Five side chains of a designed binder crowd around a single cysteine on this target, which makes a small, greasy residue the natural landmark of the site. The target is a TetR/AcrR family transcriptional regulator C-terminal domain-containing protein from Actinomycetes, and the binder is a minibinder of 72 residues. Every structure and outcome here is a model's prediction, not a laboratory finding.

Target sequence: MCVTAEQATAKSLAVVARLGSDVDDLPHALQDVGYRLLLCYSSDDAWALRRLLHAEISRFPDLFEKVWGSGPNRLSEALADRFARLALVGRLRLDDPVRAAEQFVALLTGPMEGRSVLGTRAVPDEELRATVAAAVETFTRAFAA
Starting binder sequence: SDFFFYQVFNADEFLDFLNDEIDDLEDKLADSDDDEDSEKNAELLSFLKRLKKQFLKFIKNFVNNDLFDFHN

The two are predicted to dock like this:
């Protein structure tokens, strides 16, 4: 099962790697990456994990402090790396690539608890795509050069 | 930001963490000292095993999902 975990890490990081500094249509590339991140975020298995955590987190506070503080978040690092490269070639303007990455993810995922009714409602693909489009519009208004 | 969404990008490290914690708790419980921490450790062990099972299901389904396969 170590192979499956390595495959999951590699596959998920490949999503972010699509944000090359030379992409022809940056808003489209952001939408493509955002949609795939949101599909992962919104999966039934992801909601099952959230429900398990939320039911138990108050019983084991030391565990989650330990895990949460254990090291850098590879998603935030990968996105920040992509955004820093885009800024170096003049396609984004930002002060803090890590913060921009966090804000991008927050714009994507923030509406999902409400729209999915905490994972009890499958969000239609049209709504997922509309959420991504809105997130990218806001992000590009804030950070496009 | 959501804890488990981030762990798919760290799946190998997170699974290693879960296995290490499970092993440590099993070692503690195999020591036959029965005290107030044994009940808490048994409950935590049960939770970690459920978490590991659900996380393995998540990453297996993610790896097998063609929507995340990229063809440039």
């Amino acid at each position: 099962m170590c192979v499956t975990a390595e495959q999951a890490t590699a596959k998920s990081l490949a999503v972010v790697a699509r944000l090359g500094s030379d992409v022809d249509d940056l808003p489209h590339a952001l939408q493509d990456v955002g949609y795939r991140l949101l599909l992962c975020y919104s999966s039934d298995d992801a909601w099952a994990l959230r429900r398990l955590l939320h039911a138990e987190i108050s019983r084991f506070p030391d565990l989650f402090e330990k895990v949460w503080g254990s090291g850098p978040n590879r998603l935030s690092e990968a996105l920040a790396d992509r955004f820093a490269r885009l800024a170096l070639v003049g396609r984004l303007r930002l002060d803090d690539p890590v913060r921009a990455a966090e804000q991008f993810v927050a714009l994507l995922t923030g509406p999902m608890e409400g729209r999915s009714v905490l994972g009890t409602r499958a969000v239609p693909d049209e709504e997922l795509r509309a959420t991504v489009a809105a997130a990218v519009e806001t992000f590009t208004r804030a950070f496009a050069a | 930001s959501d804890f488990f969404f981030y762990q798919v990008f760290n799946a190998d490290e997170f699974l290693d963490f879960l296995n290490d914690e499970i092993d440590d708790l099993e070692d503690k419980l195999a020591d036959s000292d029965d005290d107030e921490d044994s009940e808490k450790n048994a409950e935590l062990l049960s939770f970690l095993k459920r978490l590991k099972k659900q996380f393995l299901k998540f990453i297996k389904n993610f790896v097998n999902n063609d929507l995340f396969d990229f063809h440039n």

The cysteine is C40 of the target, met by F5, V8, F58, F62 and F68 of the binder. Two binder helices do most of the work. Helix 1 lays F3, F4, F5 and F9 over greasy target residues such as L49, W68 and L75, while helix 2 brings F47 to L52 and F60, and F58 and F62 to the neighborhood of C40. Charged pairs sit among these contacts: the binder's D12 and E13 with the target's R74, and its K57 with D45. Each step below alters the best design so far, called the parent; the first parent is the starting design.

Q: The first step is F9L, in helix 1. F9 packs against the target's S12, L13, L37 and L75. How does leucine compare with the aromatic ring?

A: The two come out level in the prediction, so the parent stays. L9 keeps S12, L13 and L75, loses L37 and picks up V16. A likely reason is that leucine is also greasy and still suits this mostly nonpolar pocket.

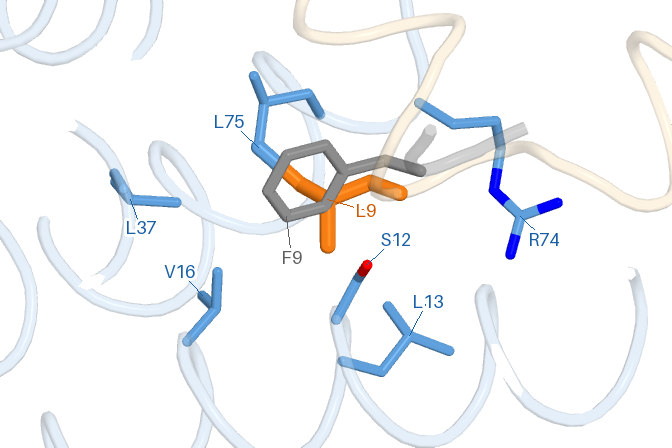
Close-up of F9L with target residues S12, L13, V16, L37, R74 and L75; the old side chain is gray, the new one orange and the target blue. The close-ups each come from a single predicted structure, whose polar contacts are dashed; the text follows the consensus of the predictions, so the two can differ.

Q: The next step is K40Y, at the start of helix 2. K40 lies near the target's F60 with very little contact. What happens when tyrosine takes its place?

A: The substitution comes out ahead in the prediction, and K40Y becomes the parent. Y40 now packs against F60, probably because one aromatic ring suits another better than a charged lysine does. Elsewhere, the binder's F4 moves from L49 and L53 to C40, Y41 and A46.

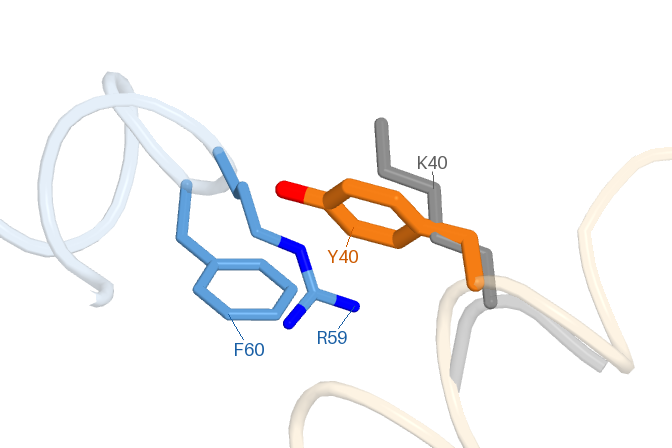
Close-up of K40Y with target residues R59 and F60.

Q: In helix 1, L15 packs against the target's C2 and A5. The step is L15F, a larger greasy side chain. Does the added size matter?

A: Neither design leads in the prediction, and the parent is kept. F15 holds C2 and A5 and reaches M1 as well, but V8 loses its backbone hydrogen bond to S12 and D12 no longer packs on A5. The gain and the losses may roughly cancel.

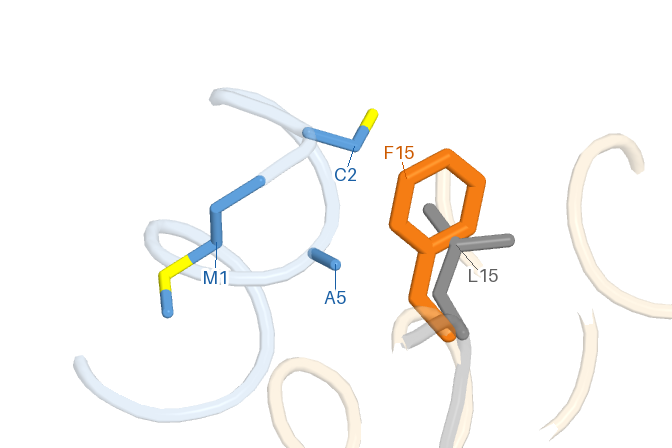
Close-up of L15F with target residues M1, C2 and A5.

Q: Y40, now in the parent, packs against the target's F60. The step Y40F removes its hydroxyl and leaves the ring. What does that do?

A: It draws level with the parent, which is not replaced. F40 packs on F60 just as Y40 does. The inference is that the ring matters here and the hydroxyl adds little.

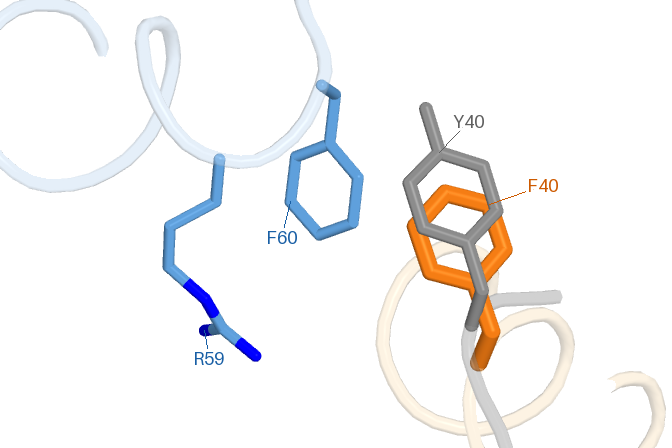
Close-up of Y40F with target residues R59 and F60.

Q: Three substitutions arrive together: F47Q/F62E/L67T. In the parent, F47 packs on the target's L52, E56, F60 and L63. F62 packs on A8, K11, S12 and C40 and makes a backbone hydrogen bond to K11, and L67, in the closing loop, makes one to R36. How does the triple change fare?

A: It falls far behind in the prediction, and the parent stands. The model no longer places these residues against the target with any confidence, so there are no new contacts to read. Replacing two aromatic rings with polar or charged groups at largely greasy contacts is a plausible cause, but this step cannot divide the blame.

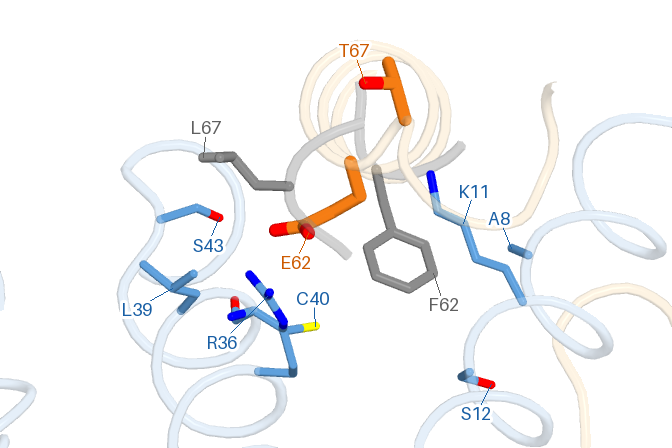
Close-up of F62E and L67T, with the variant laid onto the earlier design's pose, and target residues A8, K11, S12, R36, L39, C40 and S43.

Q: Near the end of the chain, F70 packs on the target's V15, R18, D32 and R36. The step is F70P. How much does that ring contribute?

A: Proline comes out even with phenylalanine in the prediction, and the parent remains. P70 has only a faint contact with R36. Perhaps a residue so close to the chain's end adds little to the predicted binding.

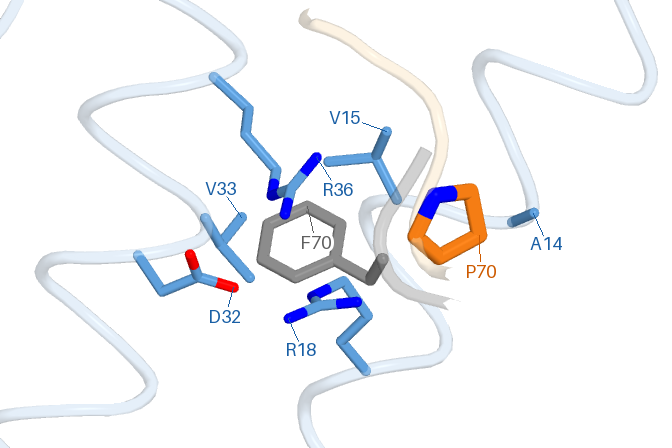
Close-up of F70P with target residues A14, V15, R18, D32, V33 and R36.

Q: R50, in helix 2, forms a salt bridge with the target's E56. The step R50V swaps the charge for a small greasy side chain. What follows?

A: There is no real difference in the prediction, and the parent carries on. V50 packs on L52 and the salt bridge is gone. That charge pair may be worth little here.

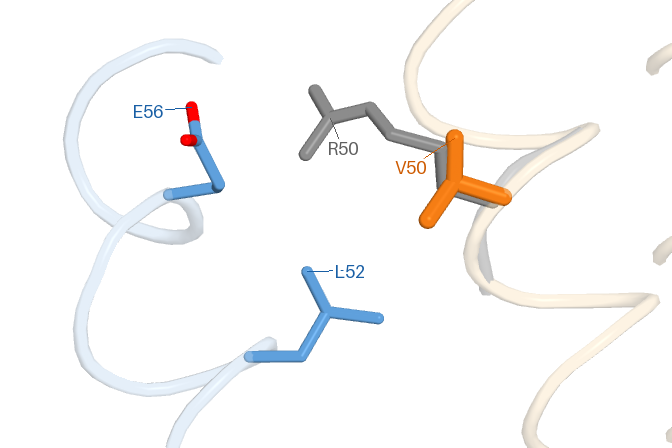
Close-up of R50V with target residues L52 and E56.

Q: The next step is F9I/K57E/F58A. F9 packs on S12, L13, V16, L37, R74 and L75 of the target; K57 packs on D45 and forms a salt bridge with it; F58 packs on C40, D45 and A46. What do the three changes do together?

A: The variant comes out behind in the prediction, leaving the parent in place. I9 keeps S12 and L75 and gains a backbone hydrogen bond to T9, E57 scarcely meets D45, and A58 retains D45 alone. An acid facing an acid, and a small alanine in place of a ring, are likely handicaps, though their shares are unknown.

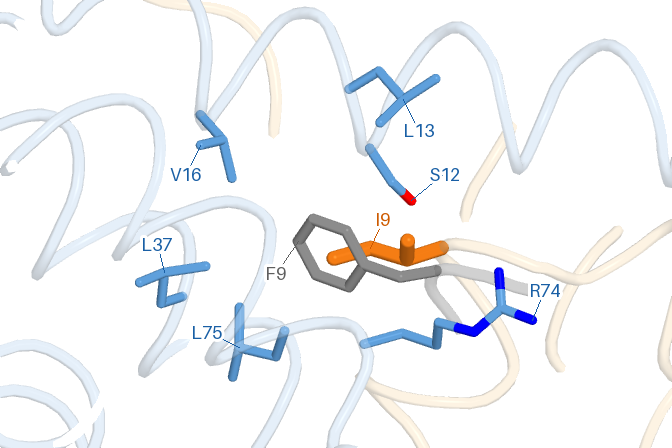
Close-up of F9I with target residues S12, L13, V16, L37, R74 and L75.

Q: L67, in the closing loop, makes a backbone hydrogen bond to the target's R36. The step is L67M. Does a different greasy side chain change much?

A: The prediction puts the pair level, and the parent is unchanged. M67 keeps the backbone bond and also packs on L39. Both side chains are greasy, which may be why the swap is so quiet.

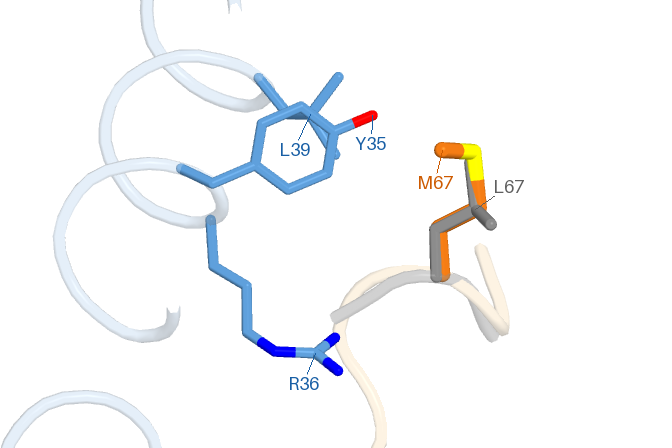
Close-up of L67M with target residues Y35, R36 and L39.

Q: Another triple follows: F9I/A11Y/Y40E. F9 covers the same six target residues as before, A11 packs on A5 and makes a backbone hydrogen bond to T9, and Y40 packs on F60. Where does this leave the design?

A: Behind the parent in the prediction, so nothing is carried forward. I9 keeps R74 and L75, while Y11 holds A5 and the T9 bond and adds packing on A8 and T9. E40 hardly meets F60, and F3 and F4 also lose contacts. A charged group is probably a poor partner for F60's ring, but the step does not isolate it.

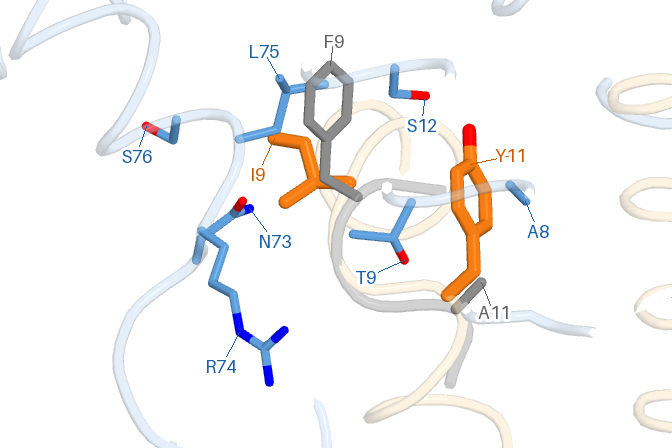
Close-up of F9I and A11Y with target residues A8, T9, S12, N73, R74, L75 and S76.

Q: Now Q7M/N64L/F70S. Q7 lies close to the target's L49 and N64 close to K11, both with slight contact, while F70 packs on V15, R18, D32 and R36. What is the combined effect?

A: The variant neither gains nor loses in the prediction, and the parent is retained. M7 still only brushes L49, L64 has no steady contact, and S70 packs on and hydrogen-bonds to Y35. F68 gains a backbone hydrogen bond to R36, while F62 and N65 lose theirs to K11. These gains and losses may offset one another.

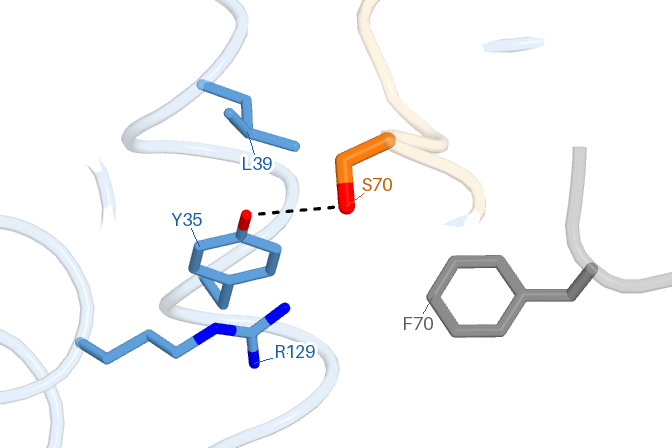
Close-up of F70S, with the old binder laid onto the new pose, and target residues Y35, L39 and R129.

Q: Position 50 returns with R50S. The parent's arginine again pairs with the target's E56. What does a small polar side chain do there?

A: It matches the parent in the prediction, and the parent stays. S50 has slight contact with L52 and no salt bridge. As with valine, the lost charge pair carries no visible cost.

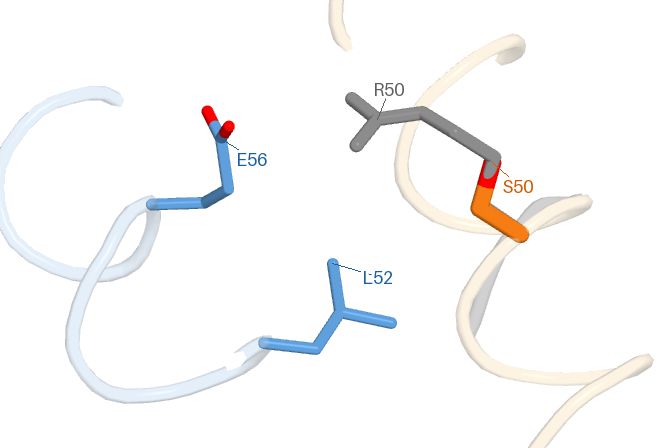
Close-up of R50S with target residues L52 and E56.

Q: The step F3L/E21Q/F55S touches both helices. F3 packs on L53, F64, V67 and W68 of the target, E21 packs on K66 and forms a salt bridge with it, and F55 packs on L49. How does the trio compare?

A: It ends up on a par with the parent, which is kept. L3 holds everything but V67, while Q21 and S55 fall back to slight contacts with K66 and L49. F4 gains R50 and E13 gains packing on R74, which may help balance the losses.

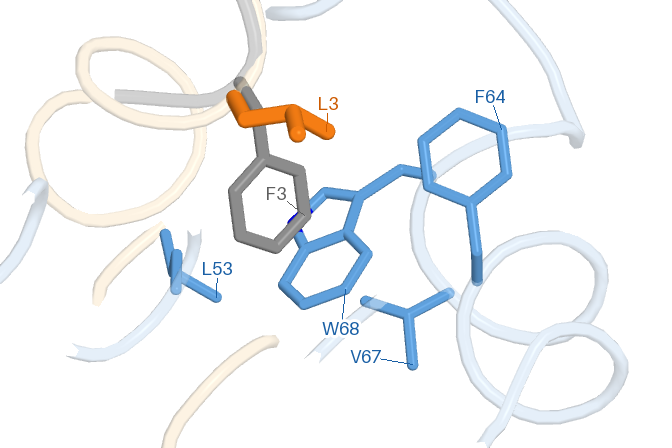
Close-up of F3L with target residues L53, F64, V67 and W68.

Q: F47Q now comes alone. F47 packs on the target's L52, E56, F60 and L63. What does glutamine do without companions?

A: It comes out behind in the prediction, and the parent holds. Q47 packs on E56 and I57 but gives up L52, F60 and L63, and R50 loses its salt bridge. A polar side chain probably suits that greasy group poorly. The earlier triple fell further, so F62E, L67T or both likely added to its drop.

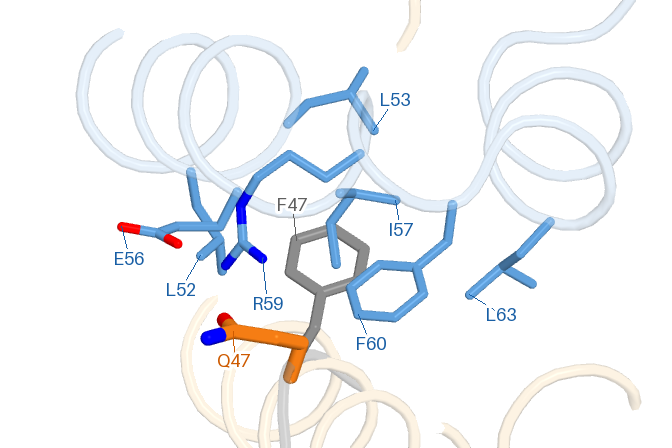
Close-up of F47Q with target residues L52, L53, E56, I57, R59, F60 and L63.

Q: At the very start of the binder, S1 lies in a loop with slight contact to the target's Y41. The step is S1T. Does one more methyl group count?

A: The result is a tie in the prediction, so the parent continues. T1 packs on E102 instead. A single contact at the chain's end may be too minor to register.

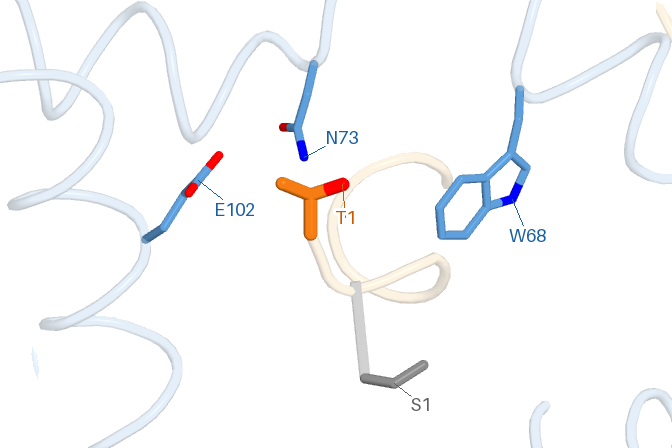
Close-up of S1T, with the old binder laid onto the new pose, and target residues W68, N73 and E102.

Q: D12, in helix 1, packs on the target's A5 and E6, hydrogen-bonds to T9 through both side chain and backbone, and forms a salt bridge with R74. The step D12E keeps the charge and lengthens the side chain. What changes?

A: The standing does not: the two are level in the prediction, and the parent stays. E12 packs on M1, A5 and E6, placing it near a like charge, and the links to T9 and R74 disappear. The contacts do not explain why this costs nothing.

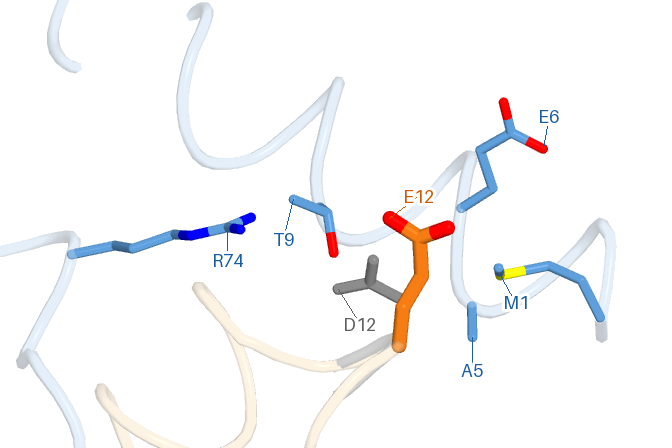
Close-up of D12E with target residues M1, A5, E6, T9 and R74.

Q: The step Q7M/F55H/L67A spans both helices and the closing loop. Q7 has slight contact with the target's L49, F55 packs on L49, and L67 makes a backbone hydrogen bond to R36. How does this combination do?

A: It comes out ahead in the prediction and becomes the parent. M7 packs on L49 and L53, H55 keeps L49, and A67 has slight contact with R36 and L39, without the backbone bond. F4 gains L49 and R50, while V8 loses its backbone bond to S12. Greasy M7 beside two leucines is a plausible help, but no step isolates it.

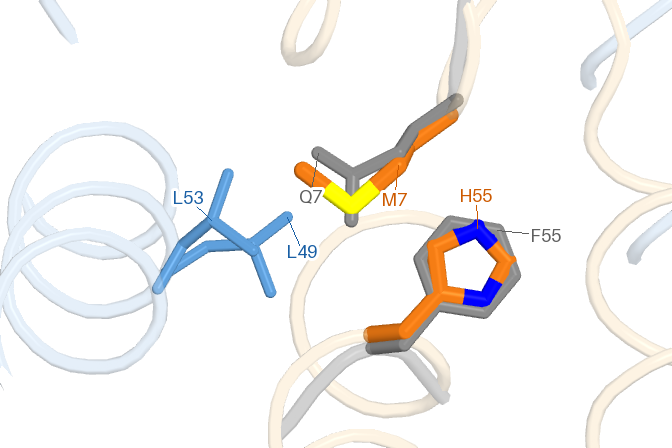
Close-up of Q7M and F55H with target residues L49 and L53.

This last parent is the overall best, predicted to be far ahead of the starting design. It carries K40Y, Q7M, F55H and L67A.

Final binder sequence: SDFFFYMVFNADEFLDFLNDEIDDLEDKLADSDDDEDSEYNAELLSFLKRLKKQHLKFIKNFVNNDAFDFHN

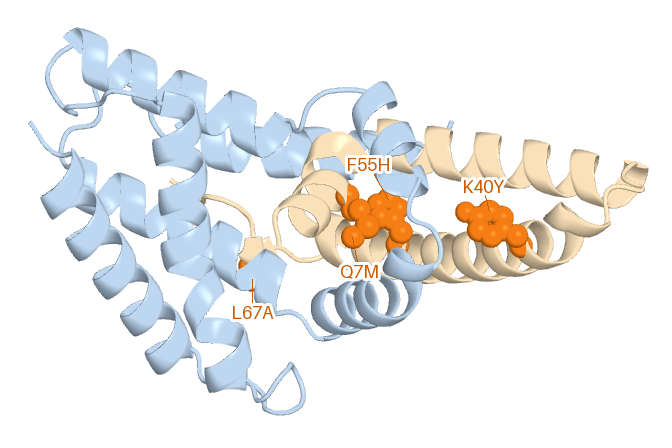
The whole final complex, with the target pale blue, the binder pale orange and the side chains that differ from the start shown as orange spheres.

What does this target want from a binder? The predictions favor greasy side chains along helix 1, where F3, F4, F5, M7 and F9 cover a surface running from C40 and L49 to W68 and L75. Leucine serves about as well as phenylalanine at position 9, and it is tolerated at position 3 within a combination. In helix 2, position 47 calls for a greasy side chain against L52 and F60, since glutamine alone falls behind. Position 40 favors an aromatic ring against F60, with or without a hydroxyl.

F58 and F62 pack around C40, and K57 pairs with D45. Alanine at 58, glutamate at 62 and glutamate at 57 appear only in combinations that fall behind, so avoiding them is sensible but not proven. Glutamate at 40 deserves the same caution. Other positions are forgiving: 50 accepts valine or serine, 70 accepts proline, and 12 accepts glutamate despite its lost contacts. A visible contact, then, is not always one the prediction depends on.